A histidine in a loop near the N-terminus is the most distinctive residue of this site on a GNAT family acetyltransferase from Lachnospiraceae bacterium. The binder is an antibody Fv, numbered sequentially along each chain. Every structure and outcome here is computed, and no binding has been measured.

Target: MIQTDMLHRPNLNYIKKERFTGSLNGLRYAIYKEVRDEEHTVLMACSYPEPFCFEKTPEEQKKYKEFEFSEEGLNEAINWLGSEE

Starting design: VH: DVQLQESGPSLVKPSQTLSLTCSVTGDSITNGFSSWIRKFPGNRLEYMGFVIYNGLTHYNPSLKSRISITRDTSKNQYYLDLNSVTTEDTATYYCANNGLAYWGQGTLVTVSA VL: DIVLTQSPATLSVTPGNSVSLSCRASQSVDNELHWYQQKSHESPRLLIKYATESISGIPSRFSGSGSGTDFTLSINSVETEDFGMYFCQQDDGAHPTFGGGTKLEIK

This is the structural model for those sequences.
């Protein structure tokens, strides 16, 4: 579990603006903001295989889950990505 | 008391892989972020990347696909591999835990023919 | 990358006087700005987190202020053990970046 008082961690301020990406267990991941309805914003997590970037990876190869756009939702997203196979 | 200690070779030839170990005592590496940072001649610091409790990694884009950070929780160690090094990779390498709150003493790695 | 510009590069001070060190970010980092001290042949030591928050075990003469793009580390009544390098570090981007440092030296 990522603790909220750690200095460095994935940052919601960054994720509001840009997709946060990295690797886990031979897969790639992305965490980003998604506007659902005009007034509803969620945090999306996506895992996808090598070798292509998020934009060039076929949609059928991507696995998505949405979370609350909050520090707790970010922690849950990171835990979900760690549980992916 | 949390203590971190870098170990590995002090001299690496160009085009080889630089491999370092961070040994951690006083806390489990599964309790936070395990980071590598390097300091170039001239005092410029560069954050290299992290691995966390579940194996998730994030790397500085400037290192492209040359970097790999891995861990061994049974030894309470984590590792840096930097591929295809050049003389520009000469730096003092630090490991850090609990974000960037606790740092090792650093190890100088020189890349020279 | 978020660029942090520290000024001055070198600051000469007589012990007992107070100083201020500047760190400016190329874009807003809100309060995600931290200050470190690094003495010769030592690892960095965290002084201030989140722009203004004190750290247990750090003398109270160290304080931080600012938000957004303009940050200051203040040292009230500098002591001889305070001489060394000071770095700011931001934590708002995808990865941390560091300032170029300010060397605090005896006048």
């Amino acid at each position: 579990m990522i603790q909220t008082d750690m200095l460095h961690r994935p940052n919601l301020n960054y994720i509001k603006k840009e997709r946060f990406t990295g690797s886990l267990n031979g897969l790639r991941y992305a965490i980003y903001k998604e506007v659902r309805d005009e007034e509803h914003t969620v945090l999306m997590a996506c895992s996808y295989p090598e070798p292509f970037c998020f934009e060039k990876t076929p949609e059928e190869q991507k696995k998505y889950k949405e979370f609350e756009f909050s520090e707790e939702g970010l922690n849950e997203a990171i835990n979900w990505l760690g549980s992916e196979e | 008391d949390v203590q971190l200690q870098e170990s590995g070779p002090s001299l690496v030839k160009p085009s080889q892989t630089l491999s370092l170990t961070c040994s951690v005592t006083g806390d489990s590496i599964t309790n936070g972020f395990s980071s590598w940072i390097r300091k170039f001649p001239g005092n410029r610091l560069e954050y290299m990347g992290f691995v966390i409790y579940n194996g998730l990694t994030h790397y500085n884009p400037s290192l492209k696909s040359r970097i790999s950070i891995t861990r061994d929780t049974s030894k309470n160690q984590y590792y840096l591999d930097l591929n295809s090094v050049t003389t520009e990779d000469t730096a003092t390498y630090y490991c850090a835990n609990n974000g960037l709150a606790y740092w090792g003493q650093g190890t100088l790695v020189t890349v020279s023919a | 990358d978020i660029v942090l510009t520290q000024s001055p590069a070198t600051l000469s001070v007589t012990p007992g006087n107070s100083v201020s060190l500047s760190c400016r970010a190329s874009q807003s980092v809100d309060n995600e700005l931290h200050w470190y001290q690094q003495k010769s042949h030592e690892s960095p030591r965290l002084l201030i987190k989140y722009a203004t928050e004190s750290i247990s075990g750090i003398p109270s003469r160290f304080s931080g202020s600012g938000s957004g793009t303009d940050f200051t580390l203040s040292i009230n009544s500098v002591e001889t053990e305070d001489f060394g390098m000071y770095f700011c570090q931001q934590d708002d981007g995808a990865h941390p970046t560091f300032g170029g440092g300010t060397k605090l030296e005896i006048k």

That histidine, target His8, lies between the antibody's chains, with heavy-chain CDR-H2 against a neighbouring strand and helix. Each variant is compared with the template, the best design so far. Antibody residues are labelled by chain; the residues they contact are the target's.

## Variant 1

Problem: What happens with heavy-chain L56Y in CDR-H2 and light-chain Y50R in CDR-L2?

Solution: Predicted binding is much weaker, and the template stays. Heavy-chain Leu56 originally rests against Leu24, Tyr29 and Leu81, while light-chain Tyr50 contacts Leu7 and hydrogen-bonds to the Met6 backbone. The variant cannot be placed reliably, so its contacts are unknown and neither edit can be singled out.

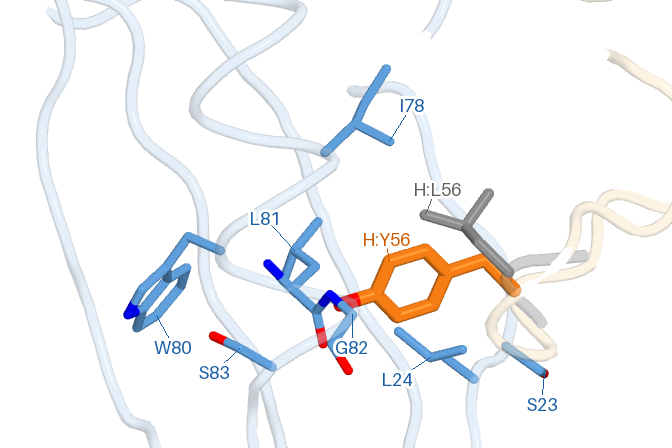
Heavy-chain L56Y, laid onto the earlier pose near target Leu24 and Leu81, with the old side chain gray, the new one orange and target residues blue. The close-ups each come from a single predicted structure, whose polar contacts are dashed; only those that persist from model to model count as bonds in the text.

## Variant 2

Problem: How does light-chain D92W in CDR-L3 fare?

Solution: Predicted affinity is essentially unchanged, so the edit is dropped. Aspartate forms a hydrogen bond with Asn13 and a salt bridge with Lys17; tryptophan simply leans on Asn13. The new packing may offset the lost polar contacts.

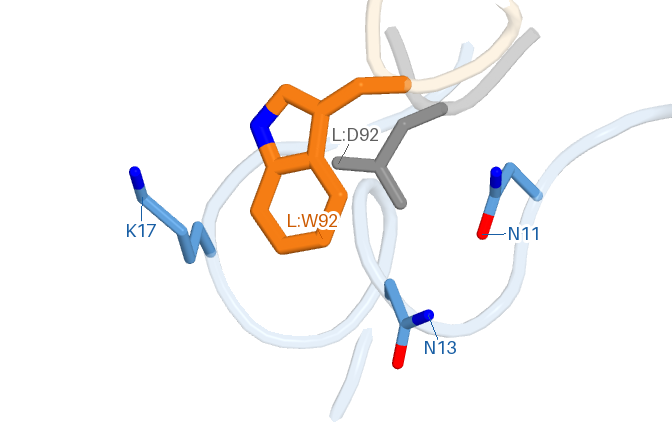
Light-chain D92W with target Asn11, Asn13 and Lys17.

## Variant 3

Problem: What does light-chain E32Y do in CDR-L1?

Solution: Predicted affinity increases, and this becomes the template. Glutamate only grazes Asn11, whereas tyrosine lies against Asn11 and Asn13, probably offering their flat amides a broader surface. Heavy-chain Thr30 and Gly99 also gain backbone hydrogen bonds to Met1 and His8 respectively, while heavy-chain Phe50 leaves His8.

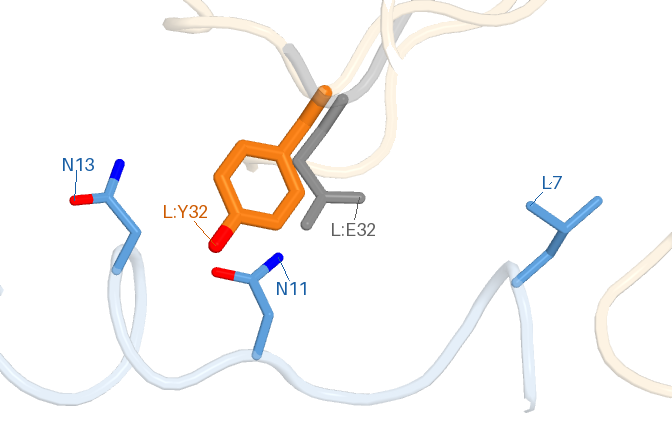
Light-chain E32Y with target Leu7, Asn11 and Asn13.

## Variant 4

Problem: What follows from light-chain Y50F in CDR-L2 and A94D in CDR-L3?

Solution: The pair is predicted to stabilize the complex, and both are kept. Position 50 still rests on Leu7, which needs no hydroxyl, and position 94 on Tyr14. Light-chain His34 regains contact with Leu7, while the backbone bonds from variant 3 disappear. These shifts do not clearly explain the result or credit either edit.

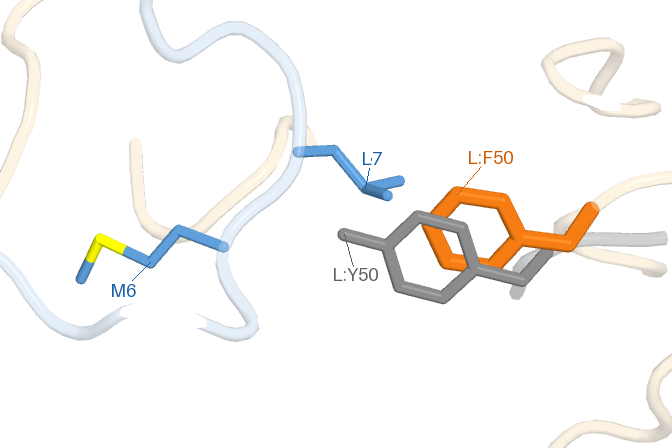
Light-chain Y50F with target Met6 and Leu7.

## Variant 5

Problem: How do heavy-chain N31A, L56F and L100T, one in each CDR, act together?

Solution: They bring a large predicted loss and are discarded. Position 31 remains marginal. Phenylalanine at 56 keeps Tyr29 but exchanges Leu24 for Phe20 and Gly22, and position 100 goes from packing on His8 to brushing Leu7. The ring may fit the leucine's space poorly, though no edit is isolated.

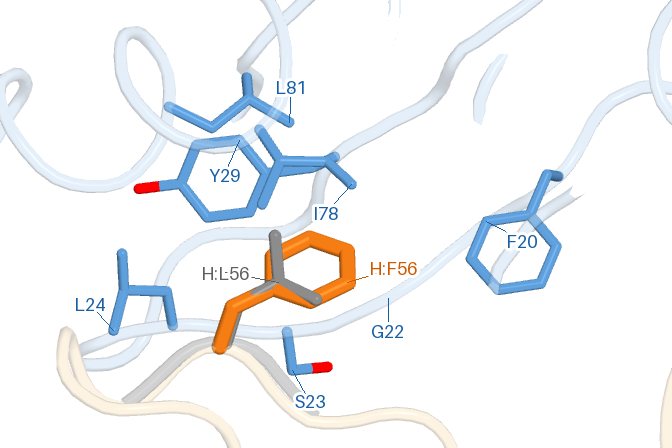
Heavy-chain L56F with target Phe20, Gly22, Leu24 and Tyr29.

## Variant 6

Problem: What is the effect of light-chain Y32F?

Solution: Predicted binding holds steady, and tyrosine stays. Phenylalanine keeps Asn11 but loses Asn13, suggesting that the ring matters more than its hydroxyl.

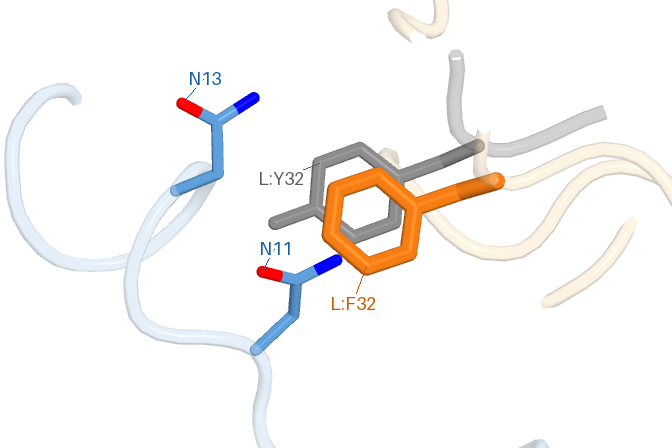
Light-chain Y32F with target Asn11 and Asn13.

## Variant 7

Problem: How does heavy-chain L56I compare?

Solution: Predicted affinity decreases, so leucine remains. Isoleucine retains Leu24 and Tyr29 and adds Ile78, so lost contacts are not the explanation. Branching next to the backbone may fit less comfortably here.

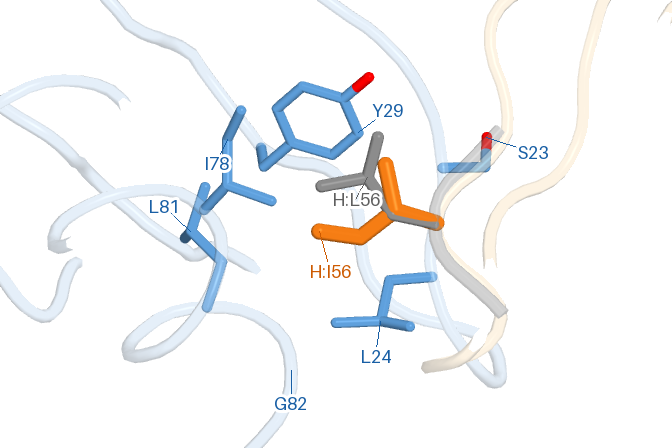
Heavy-chain L56I with target Leu24, Tyr29 and Ile78.

## Variant 8

Problem: What comes of heavy-chain F50Y in CDR-H2 with light-chain D91E in CDR-L3?

Solution: The pair is predicted to destabilize the complex and is set aside. Heavy-chain position 50 trades Pro10 and Phe20 for His8. The longer light-chain glutamate reaches Leu7 and keeps the bonds to the His8 backbone and Asn11, but loses the hydrogen bond to the histidine side chain. Either change could be responsible.

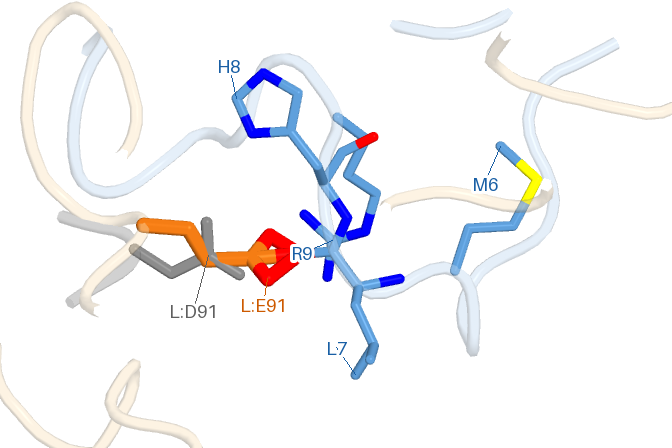
Light-chain D91E with target Leu7 and His8.

## Variant 9

Problem: What happens with heavy-chain F33Y in CDR-H1 and light-chain D94P?

Solution: Predicted affinity decreases sharply, and neither is kept. Heavy-chain position 33 holds Arg9 and Pro10 but loses Ile2, and heavy-chain Phe50 loses Phe20. The light-chain proline still meets Tyr14. A hydroxyl may sit badly among nonpolar neighbours, or proline may distort CDR-L3.

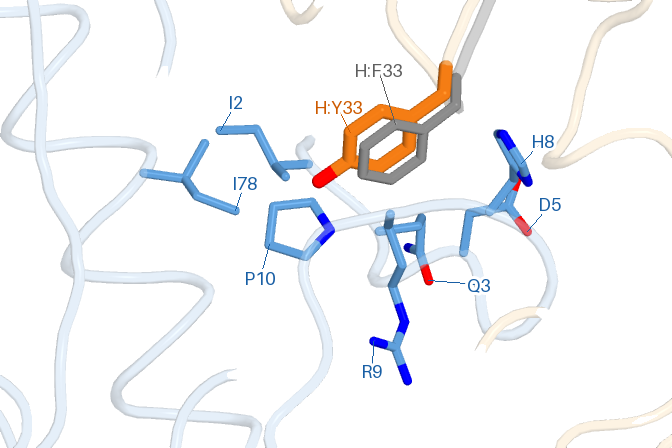
Heavy-chain F33Y with target Ile2, Arg9 and Pro10.

## Variant 10

Problem: How do heavy-chain G32T in CDR-H1 and G55R in CDR-H2 fare?

Solution: There is no clear predicted change, and the template stands. Both glycines make only glancing contact; threonine settles on Met6 and arginine hydrogen-bonds to Asn25. However, heavy-chain Asn54 and Thr57 lose hydrogen bonds to the Ile78 and Ser23 backbones respectively, perhaps cancelling the additions.

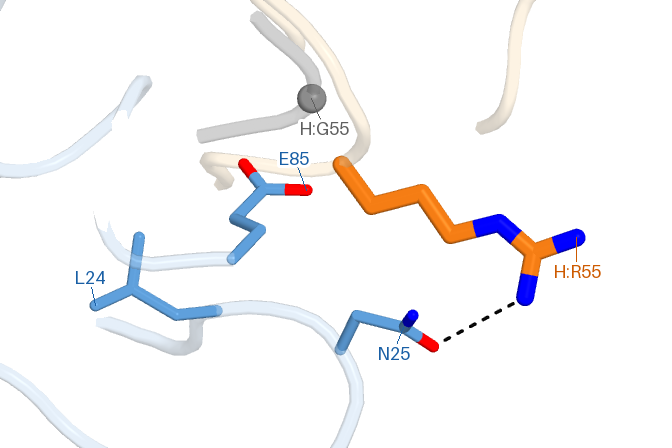
Heavy-chain G55R with target Leu24, Asn25 and Glu85.

## Variant 11

Problem: What does heavy-chain L56M do?

Solution: Predicted affinity stays level, and leucine is retained. Methionine keeps Leu24 and Tyr29 and extends to Ile78 and Leu81. Its flexible chain seems to adapt to this greasy patch, although the wider contact brings no advantage.

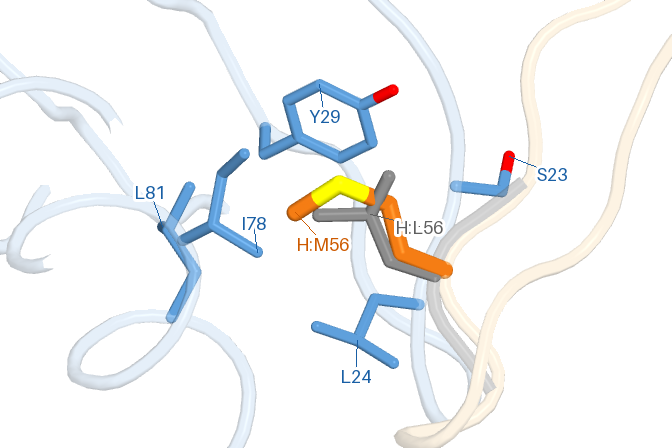
Heavy-chain L56M with target Leu24, Tyr29, Ile78 and Leu81.

## Variant 12

Problem: What follows from heavy-chain L100T and A101L in CDR-H3?

Solution: Predicted binding is stronger, and both enter the template. Threonine packs against His8 as leucine does, position 101 has no consistent target contact before or after, and heavy-chain Tyr53 picks up Met1. The contacts explain little; the loop may be better supported. L100T also appears in variant 5, so it is not harmful in every setting.

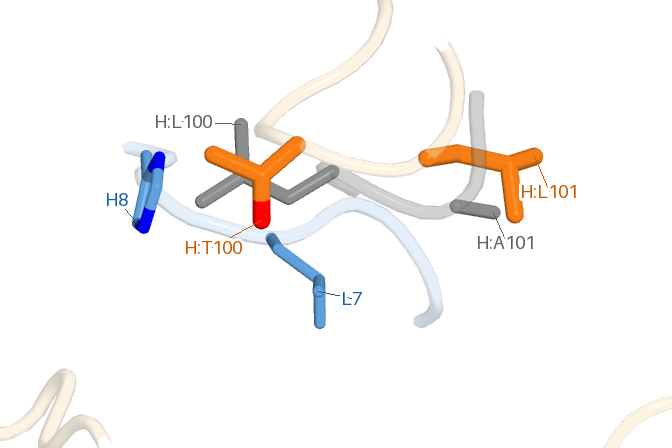
Heavy-chain L100T and A101L with target Leu7 and His8.

## Variant 13

Problem: How do heavy-chain F33W and S34W in CDR-H1 combine with light-chain D92N?

Solution: The result is a predicted gain, and all three carry forward. Heavy-chain Trp33 keeps Ile2, Met6 and Pro10, gives up His8 and Arg9, and reaches Ile78, plausibly bridging loop and helix with its larger ring. Heavy-chain position 34 still has no lasting target contact. Light-chain Asn92 forfeits the Lys17 salt bridge but hydrogen-bonds to Asn11 as well as Asn13. The credit cannot be divided.

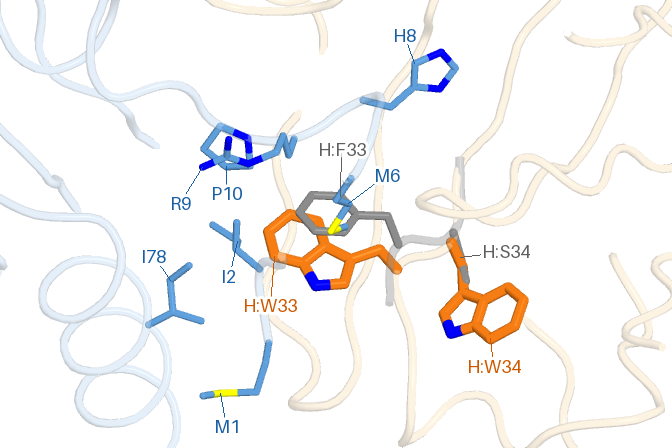
Heavy-chain F33W and S34W with target Ile2, Met6, Pro10 and Ile78.

## Variant 14

Problem: What is the effect of heavy-chain N98G in CDR-H3?

Solution: This edit is predicted to destabilize the complex greatly, so asparagine stays. It packs against His8 and hydrogen-bonds to its backbone, whereas glycine only skims Leu7 and His8. Light-chain Gln89 also loses His8, suggesting that the asparagine helps seat the histidine between the chains.

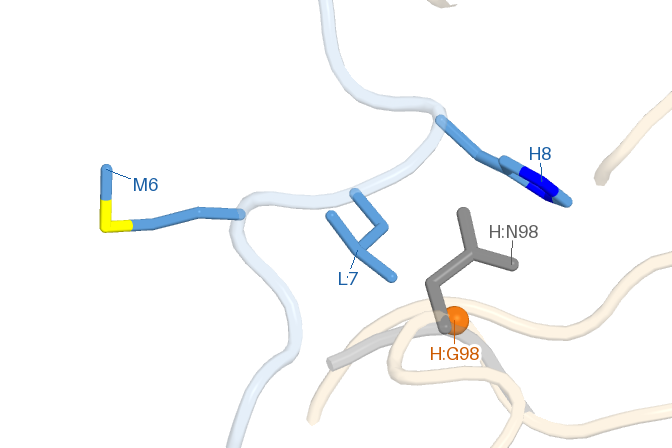
Heavy-chain N98G with target Met6, Leu7 and His8.

## Variant 15

Problem: What comes of heavy-chain W33Y with heavy-chain Y53M in CDR-H2?

Solution: Predicted binding is far weaker, and the template is unchanged. Position 33 exchanges Ile78 for Arg9. Methionine at 53 contacts Met1 and Ile2 but lacks tyrosine's hydrogen bond to Asn79. Both edits remove links to the helix, a possible shared cause.

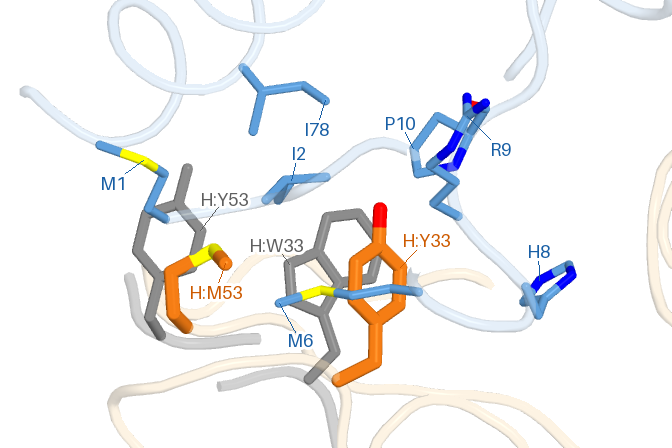
Heavy-chain W33Y and Y53M with target Met1, Ile2, Arg9 and Ile78.

## Variant 16

Problem: How does heavy-chain N98H fare alongside light-chain N92D and G93I?

Solution: A large predicted loss results, and none is kept. In the template, heavy-chain Asn98 bonds to the His8 backbone, light-chain Asn92 bonds to Asn11 and Asn13, and light-chain Gly93 grazes Tyr14. No dependable pose emerges for the variant. Earlier templates tolerate aspartate at 92, which casts suspicion on the other edits without settling the matter.

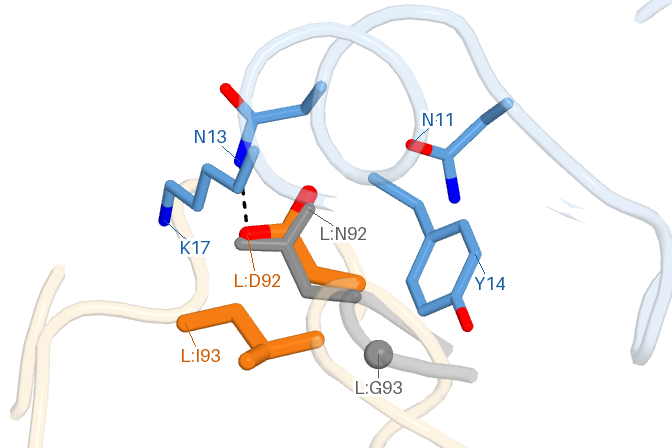
Light-chain N92D and G93I with target Asn11, Asn13, Tyr14 and Lys17.

## What the target wants

Variant 13 is the best design, with a confidently modelled interface and much stronger predicted binding than the start. It carries heavy-chain F33W, S34W, L100T and A101L, and light-chain E32Y, Y50F, D92N and A94D.

Final design: VH: DVQLQESGPSLVKPSQTLSLTCSVTGDSITNGWWSWIRKFPGNRLEYMGFVIYNGLTHYNPSLKSRISITRDTSKNQYYLDLNSVTTEDTATYYCANNGTLYWGQGTLVTVSA VL: DIVLTQSPATLSVTPGNSVSLSCRASQSVDNYLHWYQQKSHESPRLLIKFATESISGIPSRFSGSGSGTDFTLSINSVETEDFGMYFCQQDNGDHPTFGGGTKLEIK

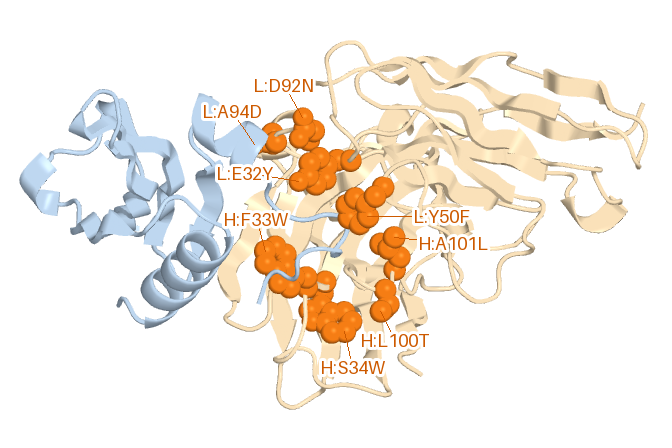
The final complex, with the target pale blue, the binder pale orange and side chains that differ from the start as orange spheres.

The predictions favor surrounding target His8 with hydrogen-bonding partners: heavy-chain Asn98 and light-chain Tyr36, Gln89 and Asp91. Target Leu7 takes nonpolar packing from light-chain Phe50 and, in this final model, heavy-chain Leu101. Target Asn11 and Asn13 suit an aromatic ring at light-chain 32 and accept asparagine at 92, while light-chain Asp94 now hydrogen-bonds to Tyr14.

On the heavy chain, the favored design has tryptophan at 33 spanning target Ile2, Met6, Pro10 and Ile78, phenylalanine at 50 against Pro10 and Phe20, and Tyr53 bonded to Asn79. Leucine or methionine at 56 suits target Leu24 and Tyr29.

The predictions argue against heavy-chain glycine at 98 and isoleucine at 56. Heavy-chain tyrosine at 33, aromatic rings at 56 and light-chain glutamate at 91 also warrant caution, though each appears only alongside other edits.